The starting design was a 125-residue nanobody (VHH), modelled against a largely helical face of an acyl carrier protein from Alphaproteobacteria.

Target sequence: MEQMAEGIDPATLDRLLDLVAKEGMVEREKLKPDATFEELGIQSADMVVVLMAIEEEFGVYIPVDGDLADAETVGDFLKVLAARMKEDAA

Starting design: EVQLVESGGGVVQPGGSLRLSCAASGFTFSRGSMYWYRQAAGIERELIASISSSDGTIYVDSVKGRFTISRDNSENTMYLQMNSLRAEDTGLYYCAKRRPSFIVDHSDPDERFYWGQGTLVTVSS

In silico complex, binder last:
Amino acid sequence: MEQMAEGIDPATLDRLLDLVAKEGMVEREKLKPDATFEELGIQSADMVVVLMAIEEEFGVYIPVDGDLADAETVGDFLKVLAARMKEDAA
Amino acid sequence: EVQLVESGGGVVQPGGSLRLSCAASGFTFSRGSMYWYRQAAGIERELIASISSSDGTIYVDSVKGRFTISRDNSENTMYLQMNSLRAEDTGLYYCAKRRPSFIVDHSDPDERFYWGQGTLVTVSS
């Protein structure tokens, strides 16, 4: 968890995963680093809504066809998000 | 109270154009992300385009290059410019606004949003 979520403090990570679970309509406990979005049943349209919710609640914008194009797992997603949070910490 | 009212639907020939409008009230329009969904007969609503609070836009592949989402914050209105329309674009078009996450019922995906009444687009020869 710490290695995969480097750059995101534990309280923020907890809030983020709760948001992903609610907007992605999955159980929070299934959001493990190696879980793929396909395995979780999170469709691409739902991921769009998740990303828009993240922007609204955390102020972080992540282009879908940029760094996220190759993200297949929750761990991949969190790495991209952590990188963006460093950039937006202005 | 959040209210969304779509307009601009109609009957057009393949290759034609339409511009849909979504008049919005009851929230801070400039800070909200908004969405266009469509529903063909016998199919669940599908996302087609979205615009973020910072005006980032996302389109599904089937409409990229043909549809443009935009908004006018001074008029509290979102638009969908639809060009090069095809028969498969026929359906009821809804605008949507995300509800706060603490209200969301994860057993019903439609409860994630406030919805308008829809505006019908028919593309036929």
């Amino acid at each position: 968890m710490e290695q995969m979520a480097e750059g995101i403090d534990p309280a923020t990570l907890d809030r983020l995963l709760d948001l992903v679970a609610k907007e992605g309509m999955v159980e929070r406990e299934k959001l493990k680093p190696d879980a793929t979005f396909e395995e979780l049943g999170i469709q691409s349209a739902d991921m769009v809504v998740v990303l828009m919710a993240i922007e609204e609640e955390f102020g972080v914008y992540i282009p879908v066809d940029g760094d996220l194009a190759d993200a297949e797992t929750v761990g991949d997603f969190l790495k991209v998000l952590a990188a963006r949070m460093k950039e937006d910490a202005a | 109270e959040v209210q969304l009212v779509e307009s601009g639907g109609g009957v057009v020939q393949p290759g034609g154009s339409l511009r849909l409008s979504c008049a919005a009230s009851g929230f801070t329009f400039s800070r909200g992300s908004m969405y266009w969904y469509r529903q063909a007969a016998g199919i669940e609503r599908e996302l087609i385009a979205s615009i973020s609070s910072s005006d980032g836009t996302i389109y599904v592949d089937s409409v990229k290059g043909r549809f443009t989402i935009s908004r006018d914050n001074s008029e509290n209105t979102m638009y969908l410019q639809m060009n090069s329309l095809r028969a498969e674009d026929t359906g009821l078009y809804y605008c949507a606004k995300r509800r706060p996450s603490f209200i969301v019922d994860h057993s019903d995906p439609d409860e994630r949003f406030y919805w308008g009444q829809g505006t019908l687009v028919t593309v036929s020869s």

Residues are numbered sequentially along each chain, without an antibody numbering scheme. All structures and binding outcomes described here were computed, and none was measured.

The binder's Ser33 and Tyr35 (CDR1), Leu47 (framework), Ser52 and Ile58 (CDR2) and Phe113 (CDR3) covered a hydrophobic strip formed by target Ala45, Val48, Val49 and Met52. Beside it, the CDR2 serines hydrogen-bonded to target Glu55, while Arg98 and Arg112 of CDR3 met other acidic residues. Each mutant was compared with its parent, the best design up to that point.

Arg112Tyr, in CDR3, ranked far worse than the starting design. The arginine had formed a salt bridge with target Asp46, hydrogen-bonded to the backbone of Glu23 and rested against Met25. The mutant could not be placed reliably on the target. Tyrosine offers a packing surface but no positive charge, and probably could not reproduce the polar contacts.

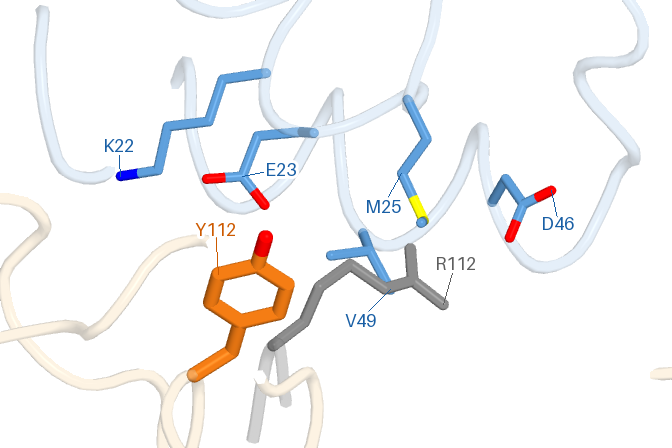
Arg112Tyr, with the old side chain in gray, the new one in orange and target Lys22, Glu23, Met25, Asp46 and Val49 in blue. Throughout, dashed lines are the polar contacts of just the one model drawn; the text follows the consensus of the predictions, so the two can differ.

The predicted effect of Ser33Asn, in CDR1, was negative. Serine had lain against target Met52 and hydrogen-bonded to Glu56, whereas with asparagine the binding geometry was uncertain. Both side chains can form hydrogen bonds, so the larger size of the amide may have been the obstacle.

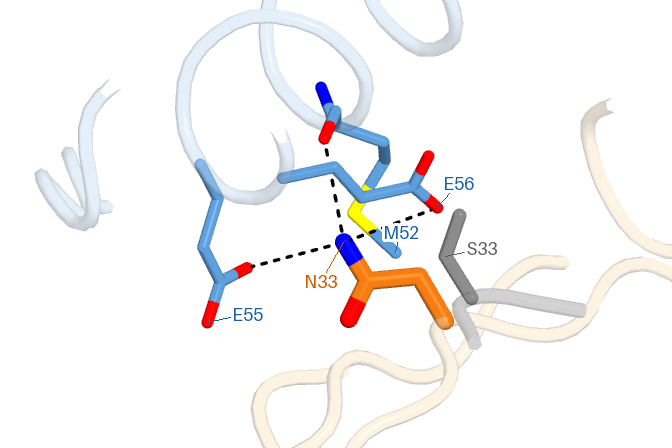
Ser33Asn beside target Met52, Glu55 and Glu56.

Phe113Ile, in CDR3, was predicted to be severely damaging. The phenyl ring had covered target Val49, and no dependable complex emerged without it. Hydrophobicity alone was apparently insufficient, perhaps because the shorter, branched isoleucine could not fill the same space.

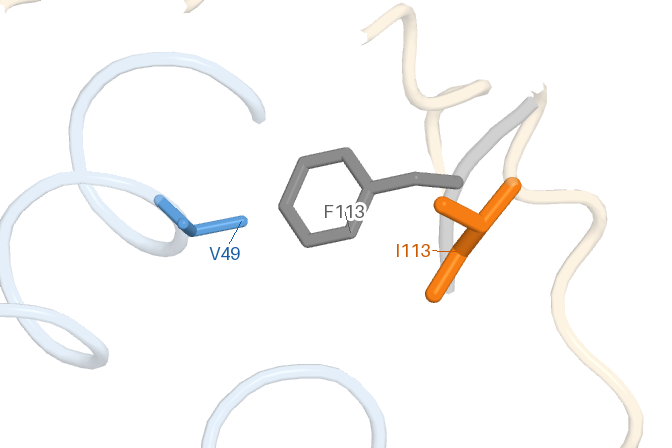
Phe113Ile overlaid on the parent's pose, with target Val49.

The CDR2 mutant Ser52Asp underperformed by a wide margin in silico. Ser52 had touched target Met52 and hydrogen-bonded to Glu55. The mutant's position was unresolved, but replacing a hydroxyl donor with a carboxylate would be expected to repel that glutamate.

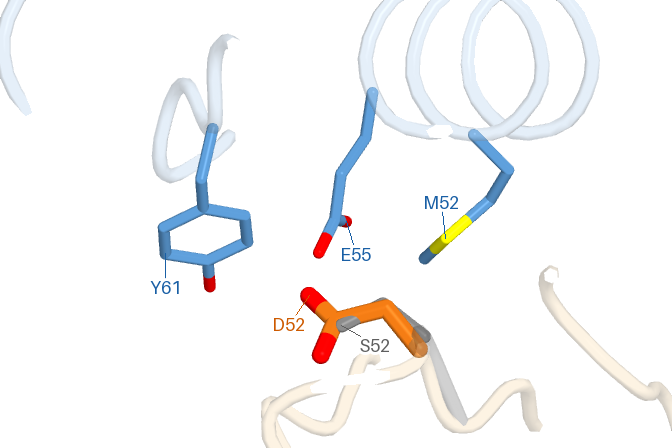
Ser52Asp on the parent's pose, near target Met52, Glu55 and Tyr61.

Lys97Arg, at the base of CDR3, left the ranking about the same and was not carried forward. The lysine had only grazed target Glu56, and the arginine made no lasting contact. The change thus conserved charge at a position that seemed to contribute little directly.

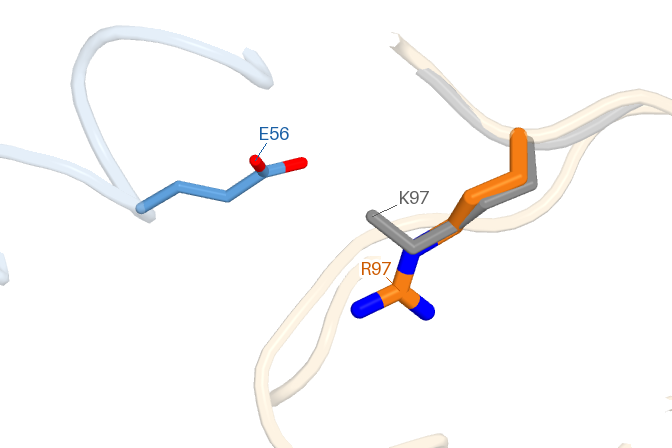
Lys97Arg with target Glu56.

Arg112Glu had a strongly negative predicted effect. The change reversed the charge of the side chain that had paired with target Asp46 and removed the donor to the Glu23 backbone. No trustworthy arrangement was obtained, consistent with repulsion, although the neutral tyrosine's result suggested that losing the arginine was harmful in itself.

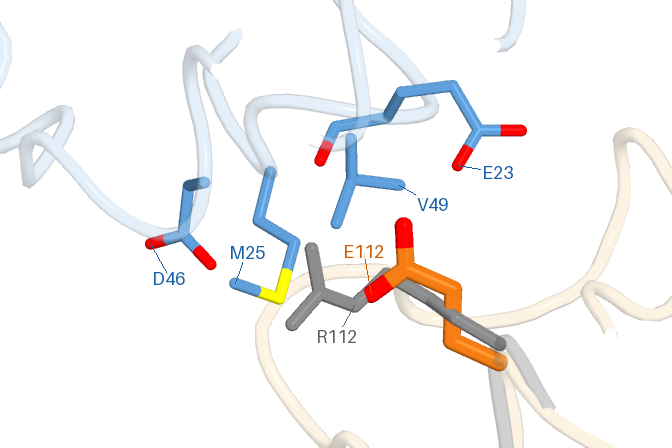
Arg112Glu superposed on the parent's pose, with target Glu23, Met25, Asp46 and Val49.

With Tyr35Lys, in CDR1, the design ranked far worse. Tyrosine had spanned target Val49 and Met52, and the lysine mutant had no well-defined binding mode. Burying a charged amine against these nonpolar residues would probably carry a large desolvation cost.

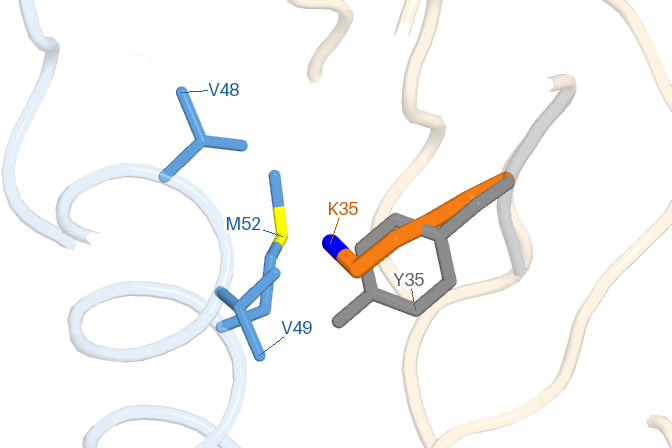
Tyr35Lys laid onto the parent's pose, facing target Val48, Val49 and Met52.

Tyr35Met was predicted to be tolerated, ranking about level with the parent, which was retained. Methionine kept the contact with target Met52 but not with Val49, and binder Ser52 also lost its packing against Met52. Together with the lysine result, this suggested that the position needed nonpolar bulk more than an aromatic ring.

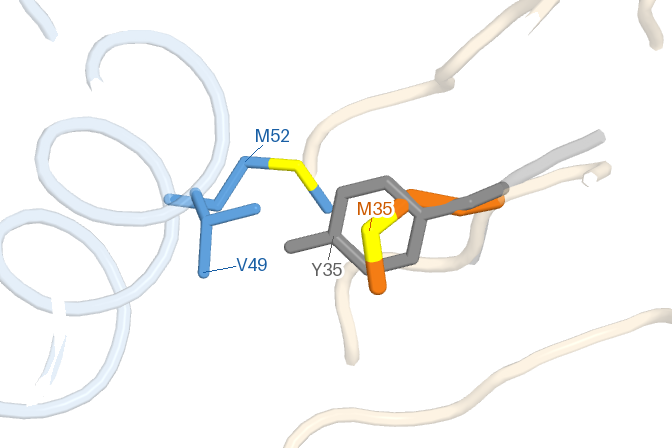
Tyr35Met against target Val49 and Met52.

Ser101Ile, in CDR3, was about neutral in silico and was not kept. Serine had only brushed target Leu19, Lys22, Glu23 and Glu57, whereas isoleucine settled against Leu19. Binder Ser33 meanwhile lost its packing with target Met52, which may have offset the new hydrophobic contact.

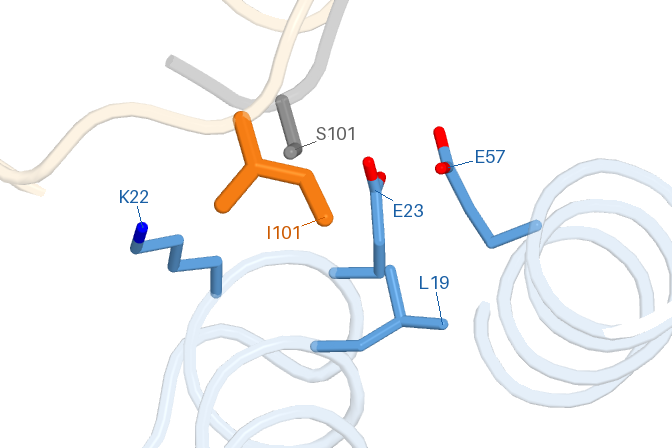
Ser101Ile among target Leu19, Lys22, Glu23 and Glu57.

Gly32Tyr, in CDR1, ranked better than the starting design and became the parent. Glycine had scarcely reached target Glu56, while the tyrosine lay against it. The gain plausibly came from adding contact surface where there had been no side chain, since a ring can rest on the aliphatic portion of a glutamate.

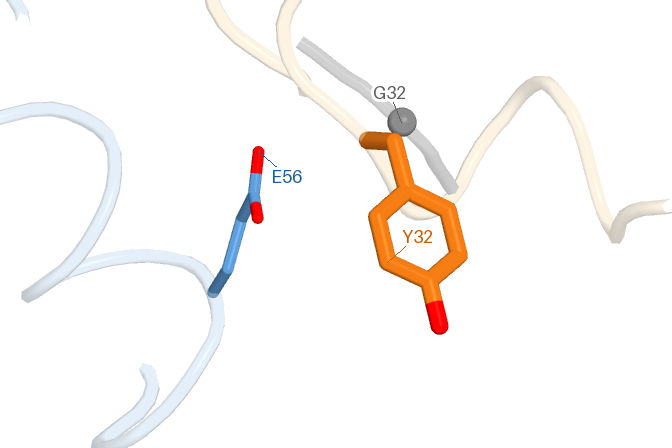
Gly32Tyr next to target Glu56.

On this new parent, Ser33Met was predicted to be highly damaging. Ser33 had contacted target Met52 and shared a backbone hydrogen bond with Glu56, and the mutant could not be positioned with confidence. As with asparagine, a larger side chain may have prevented the close approach of CDR1 to the helix.

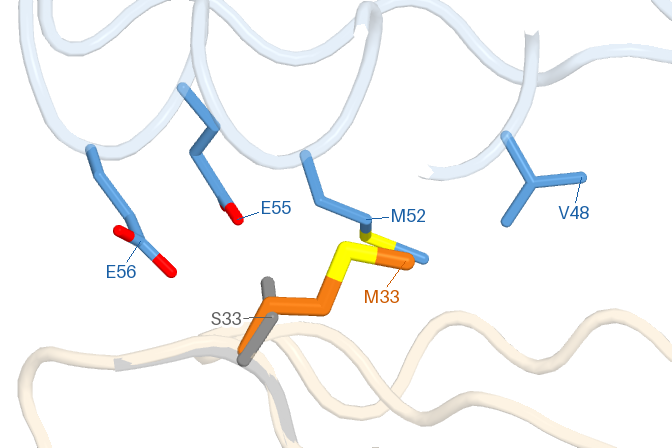
Ser33Met overlaid on the parent's pose, with target Val48, Met52, Glu55 and Glu56.

Arg112Tyr, repeated in the Gly32Tyr background, again ranked far worse. Here the arginine had packed against target Glu23 and Met25, alongside its hydrogen bond to the Glu23 backbone and its salt bridge to Asp46. The mutant's placement was again unreliable, so the added CDR1 contact evidently did not compensate.

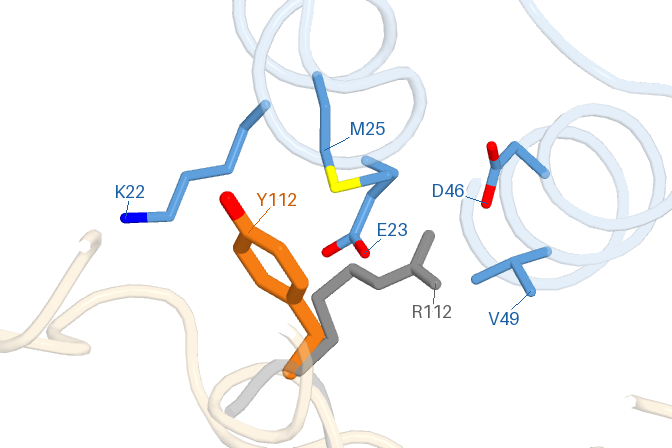
Arg112Tyr on the parent's pose, near target Lys22, Glu23, Met25, Asp46 and Val49.

Ser101Gly outperformed the parent in silico and was carried forward, giving Gly32Tyr/Ser101Gly. The parent's serine had leaned against target Lys22, and glycine instead formed a backbone hydrogen bond with that residue. Glycine permits main-chain angles that are unfavorable for serine and isoleucine, which may have let CDR3 adjust to make this bond.

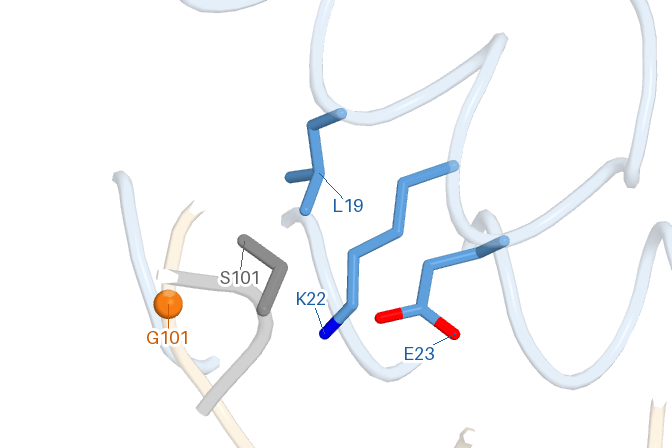
Ser101Gly with target Leu19, Lys22 and Glu23.

The predicted effect of Arg98Trp, in CDR3, was strongly negative. Despite lying near the like-charged target Lys22, the arginine had formed salt bridges with Glu23, Glu56 and Glu57 and packed against Glu23 and Ala53. Tryptophan yielded no convincing complex, probably because a bulky, neutral ring was poorly suited to this cluster of carboxylates.

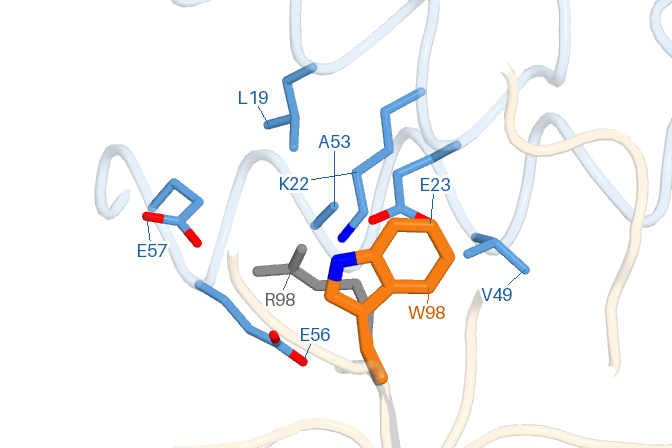
Arg98Trp superposed on the parent's pose, among target Leu19, Lys22, Glu23, Val49, Ala53, Glu56 and Glu57.

Arg98Tyr also ranked far below the parent. It removed the same salt bridges and left the binding mode undetermined. A smaller ring bearing a hydroxyl was therefore no remedy, which pointed to arginine's charge and flexible reach as the likely requirements.

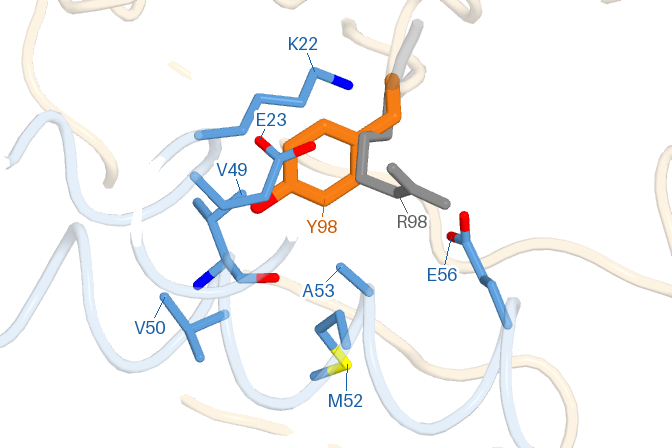
Arg98Tyr on the parent's pose, with target Lys22, Glu23, Val49, Val50, Met52, Ala53 and Glu56.

Tyr32Ile was predicted to be tolerated, without a clear gain, and tyrosine was kept. Isoleucine rested on target Glu56 as the ring had, although the backbone hydrogen bond between binder Gly101 and target Lys22 disappeared. Packing at this position did not appear to require an aromatic residue.

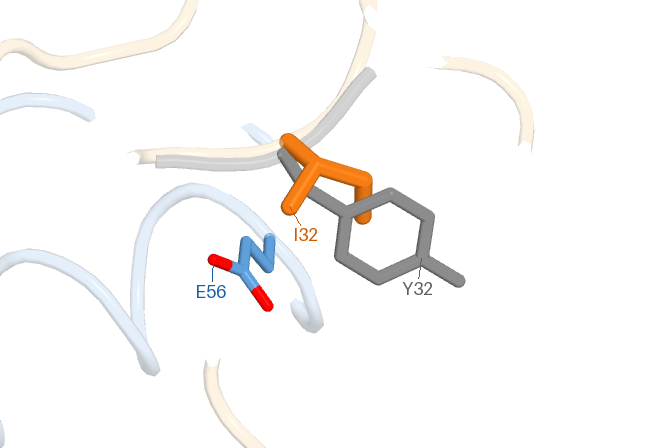
Tyr32Ile beside target Glu56.

Ser33Met, now made in Gly32Tyr/Ser101Gly, once more underperformed severely in silico. The parent's serine still touched target Met52, with a backbone hydrogen bond to Glu56, and methionine again left the complex ill-defined. The apparent size restriction at this position persisted after the change in CDR3.

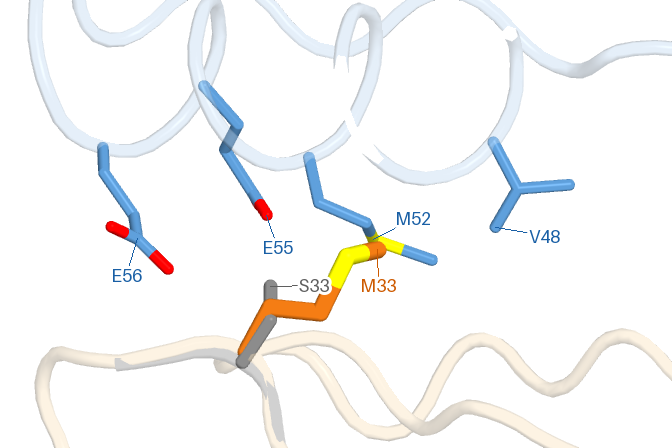
Ser33Met laid onto the parent's pose, near target Val48, Met52, Glu55 and Glu56.

Tyr32Arg ranked about the same as the parent and was not adopted. Packing against target Glu56 gave way to a salt bridge. Binder Ser33 also gained a hydrogen bond to Glu56, and binder Phe102 came to rest on target Leu19 and Glu57. The contacts did not explain why these additions brought no advantage.

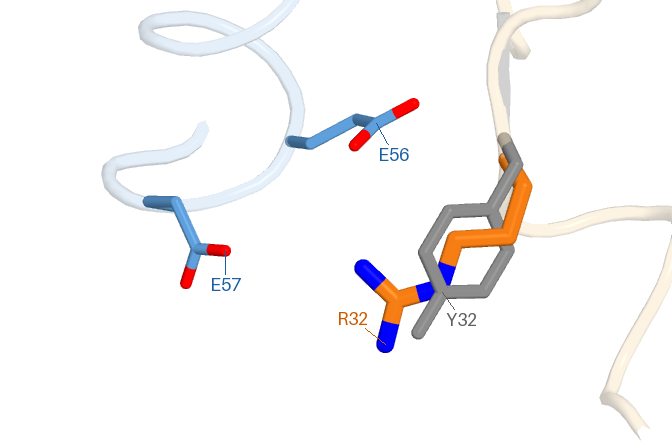
Tyr32Arg with target Glu56 and Glu57.

Ile58Trp, in CDR2, was predicted to be advantageous and was kept. Isoleucine had contacted target Val48, Met52 and Val64, whereas tryptophan lay over Ala45 and Val48. Elsewhere, binder Ser54 gained packing with target Tyr61, and target Glu57 gained packing with binder Arg98 and a backbone hydrogen bond with binder Gly101. The broad indole may have suited the surface over the small alanine, though the benefit could also have come from these more distant adjustments.

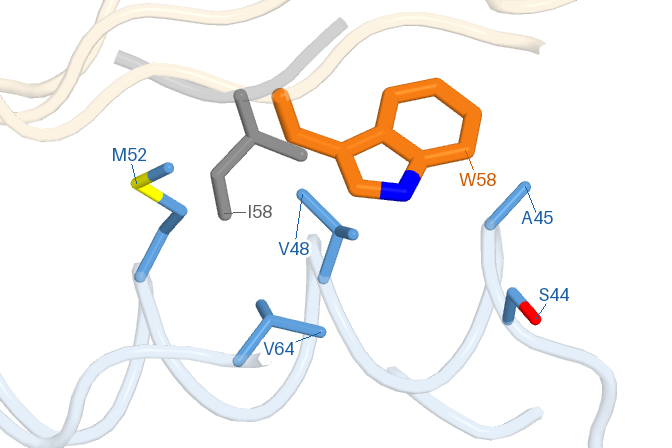
Ile58Trp facing target Ser44, Ala45, Val48, Met52 and Val64.

The best design overall was Gly32Tyr/Ile58Trp/Ser101Gly, which ranked far better than the starting design and had a confidently predicted interface.

Final design: EVQLVESGGGVVQPGGSLRLSCAASGFTFSRYSMYWYRQAAGIERELIASISSSDGTWYVDSVKGRFTISRDNSENTMYLQMNSLRAEDTGLYYCAKRRPGFIVDHSDPDERFYWGQGTLVTVSS

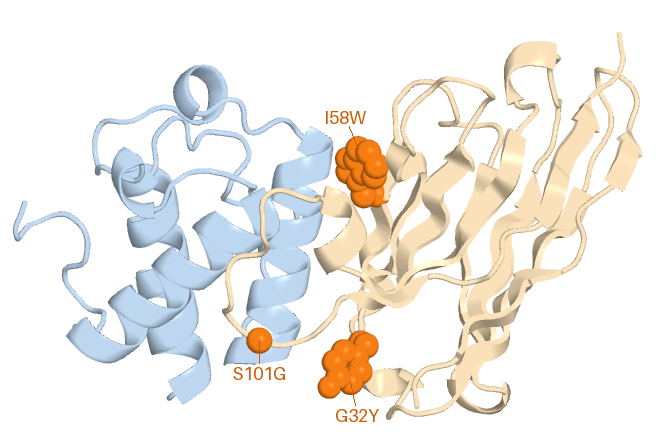
The whole final complex, with the target in pale blue, the binder in pale orange and the side chains that differ from the start as orange spheres.

Taken together, the predictions favored a binder that covered the target's hydrophobic strip with uncharged side chains and met the surrounding acids with arginines and hydroxyls. On the strip, they favored Trp58 over target Ala45 and Val48, Phe113 on Val49, and tyrosine or methionine at binder position 35 against Met52. Among the acids, they favored Arg98 between target Glu23, Glu56 and Glu57, and Arg112 against Glu23 and Met25. The latter's salt bridge to target Asp46 was absent from the final model, so its value may have extended beyond charge. Binder Ser53 and Ser54 hydrogen-bonded to target Glu55, and binder Phe102 packed against target Arg15, Leu19, Glu57 and Phe58, but these positions were not varied.

The predictions also favored small residues at two binder positions, serine at 33 and glycine at 101. Position 32 instead benefited from a side chain able to reach target Glu56, with tyrosine, isoleucine and arginine ranking alike. The changes to avoid, as modelled, were enlarging Ser33, placing lysine on the hydrophobic strip or aspartate beside target Glu55, exchanging the Phe113 ring for isoleucine, and giving up Arg98 or Arg112.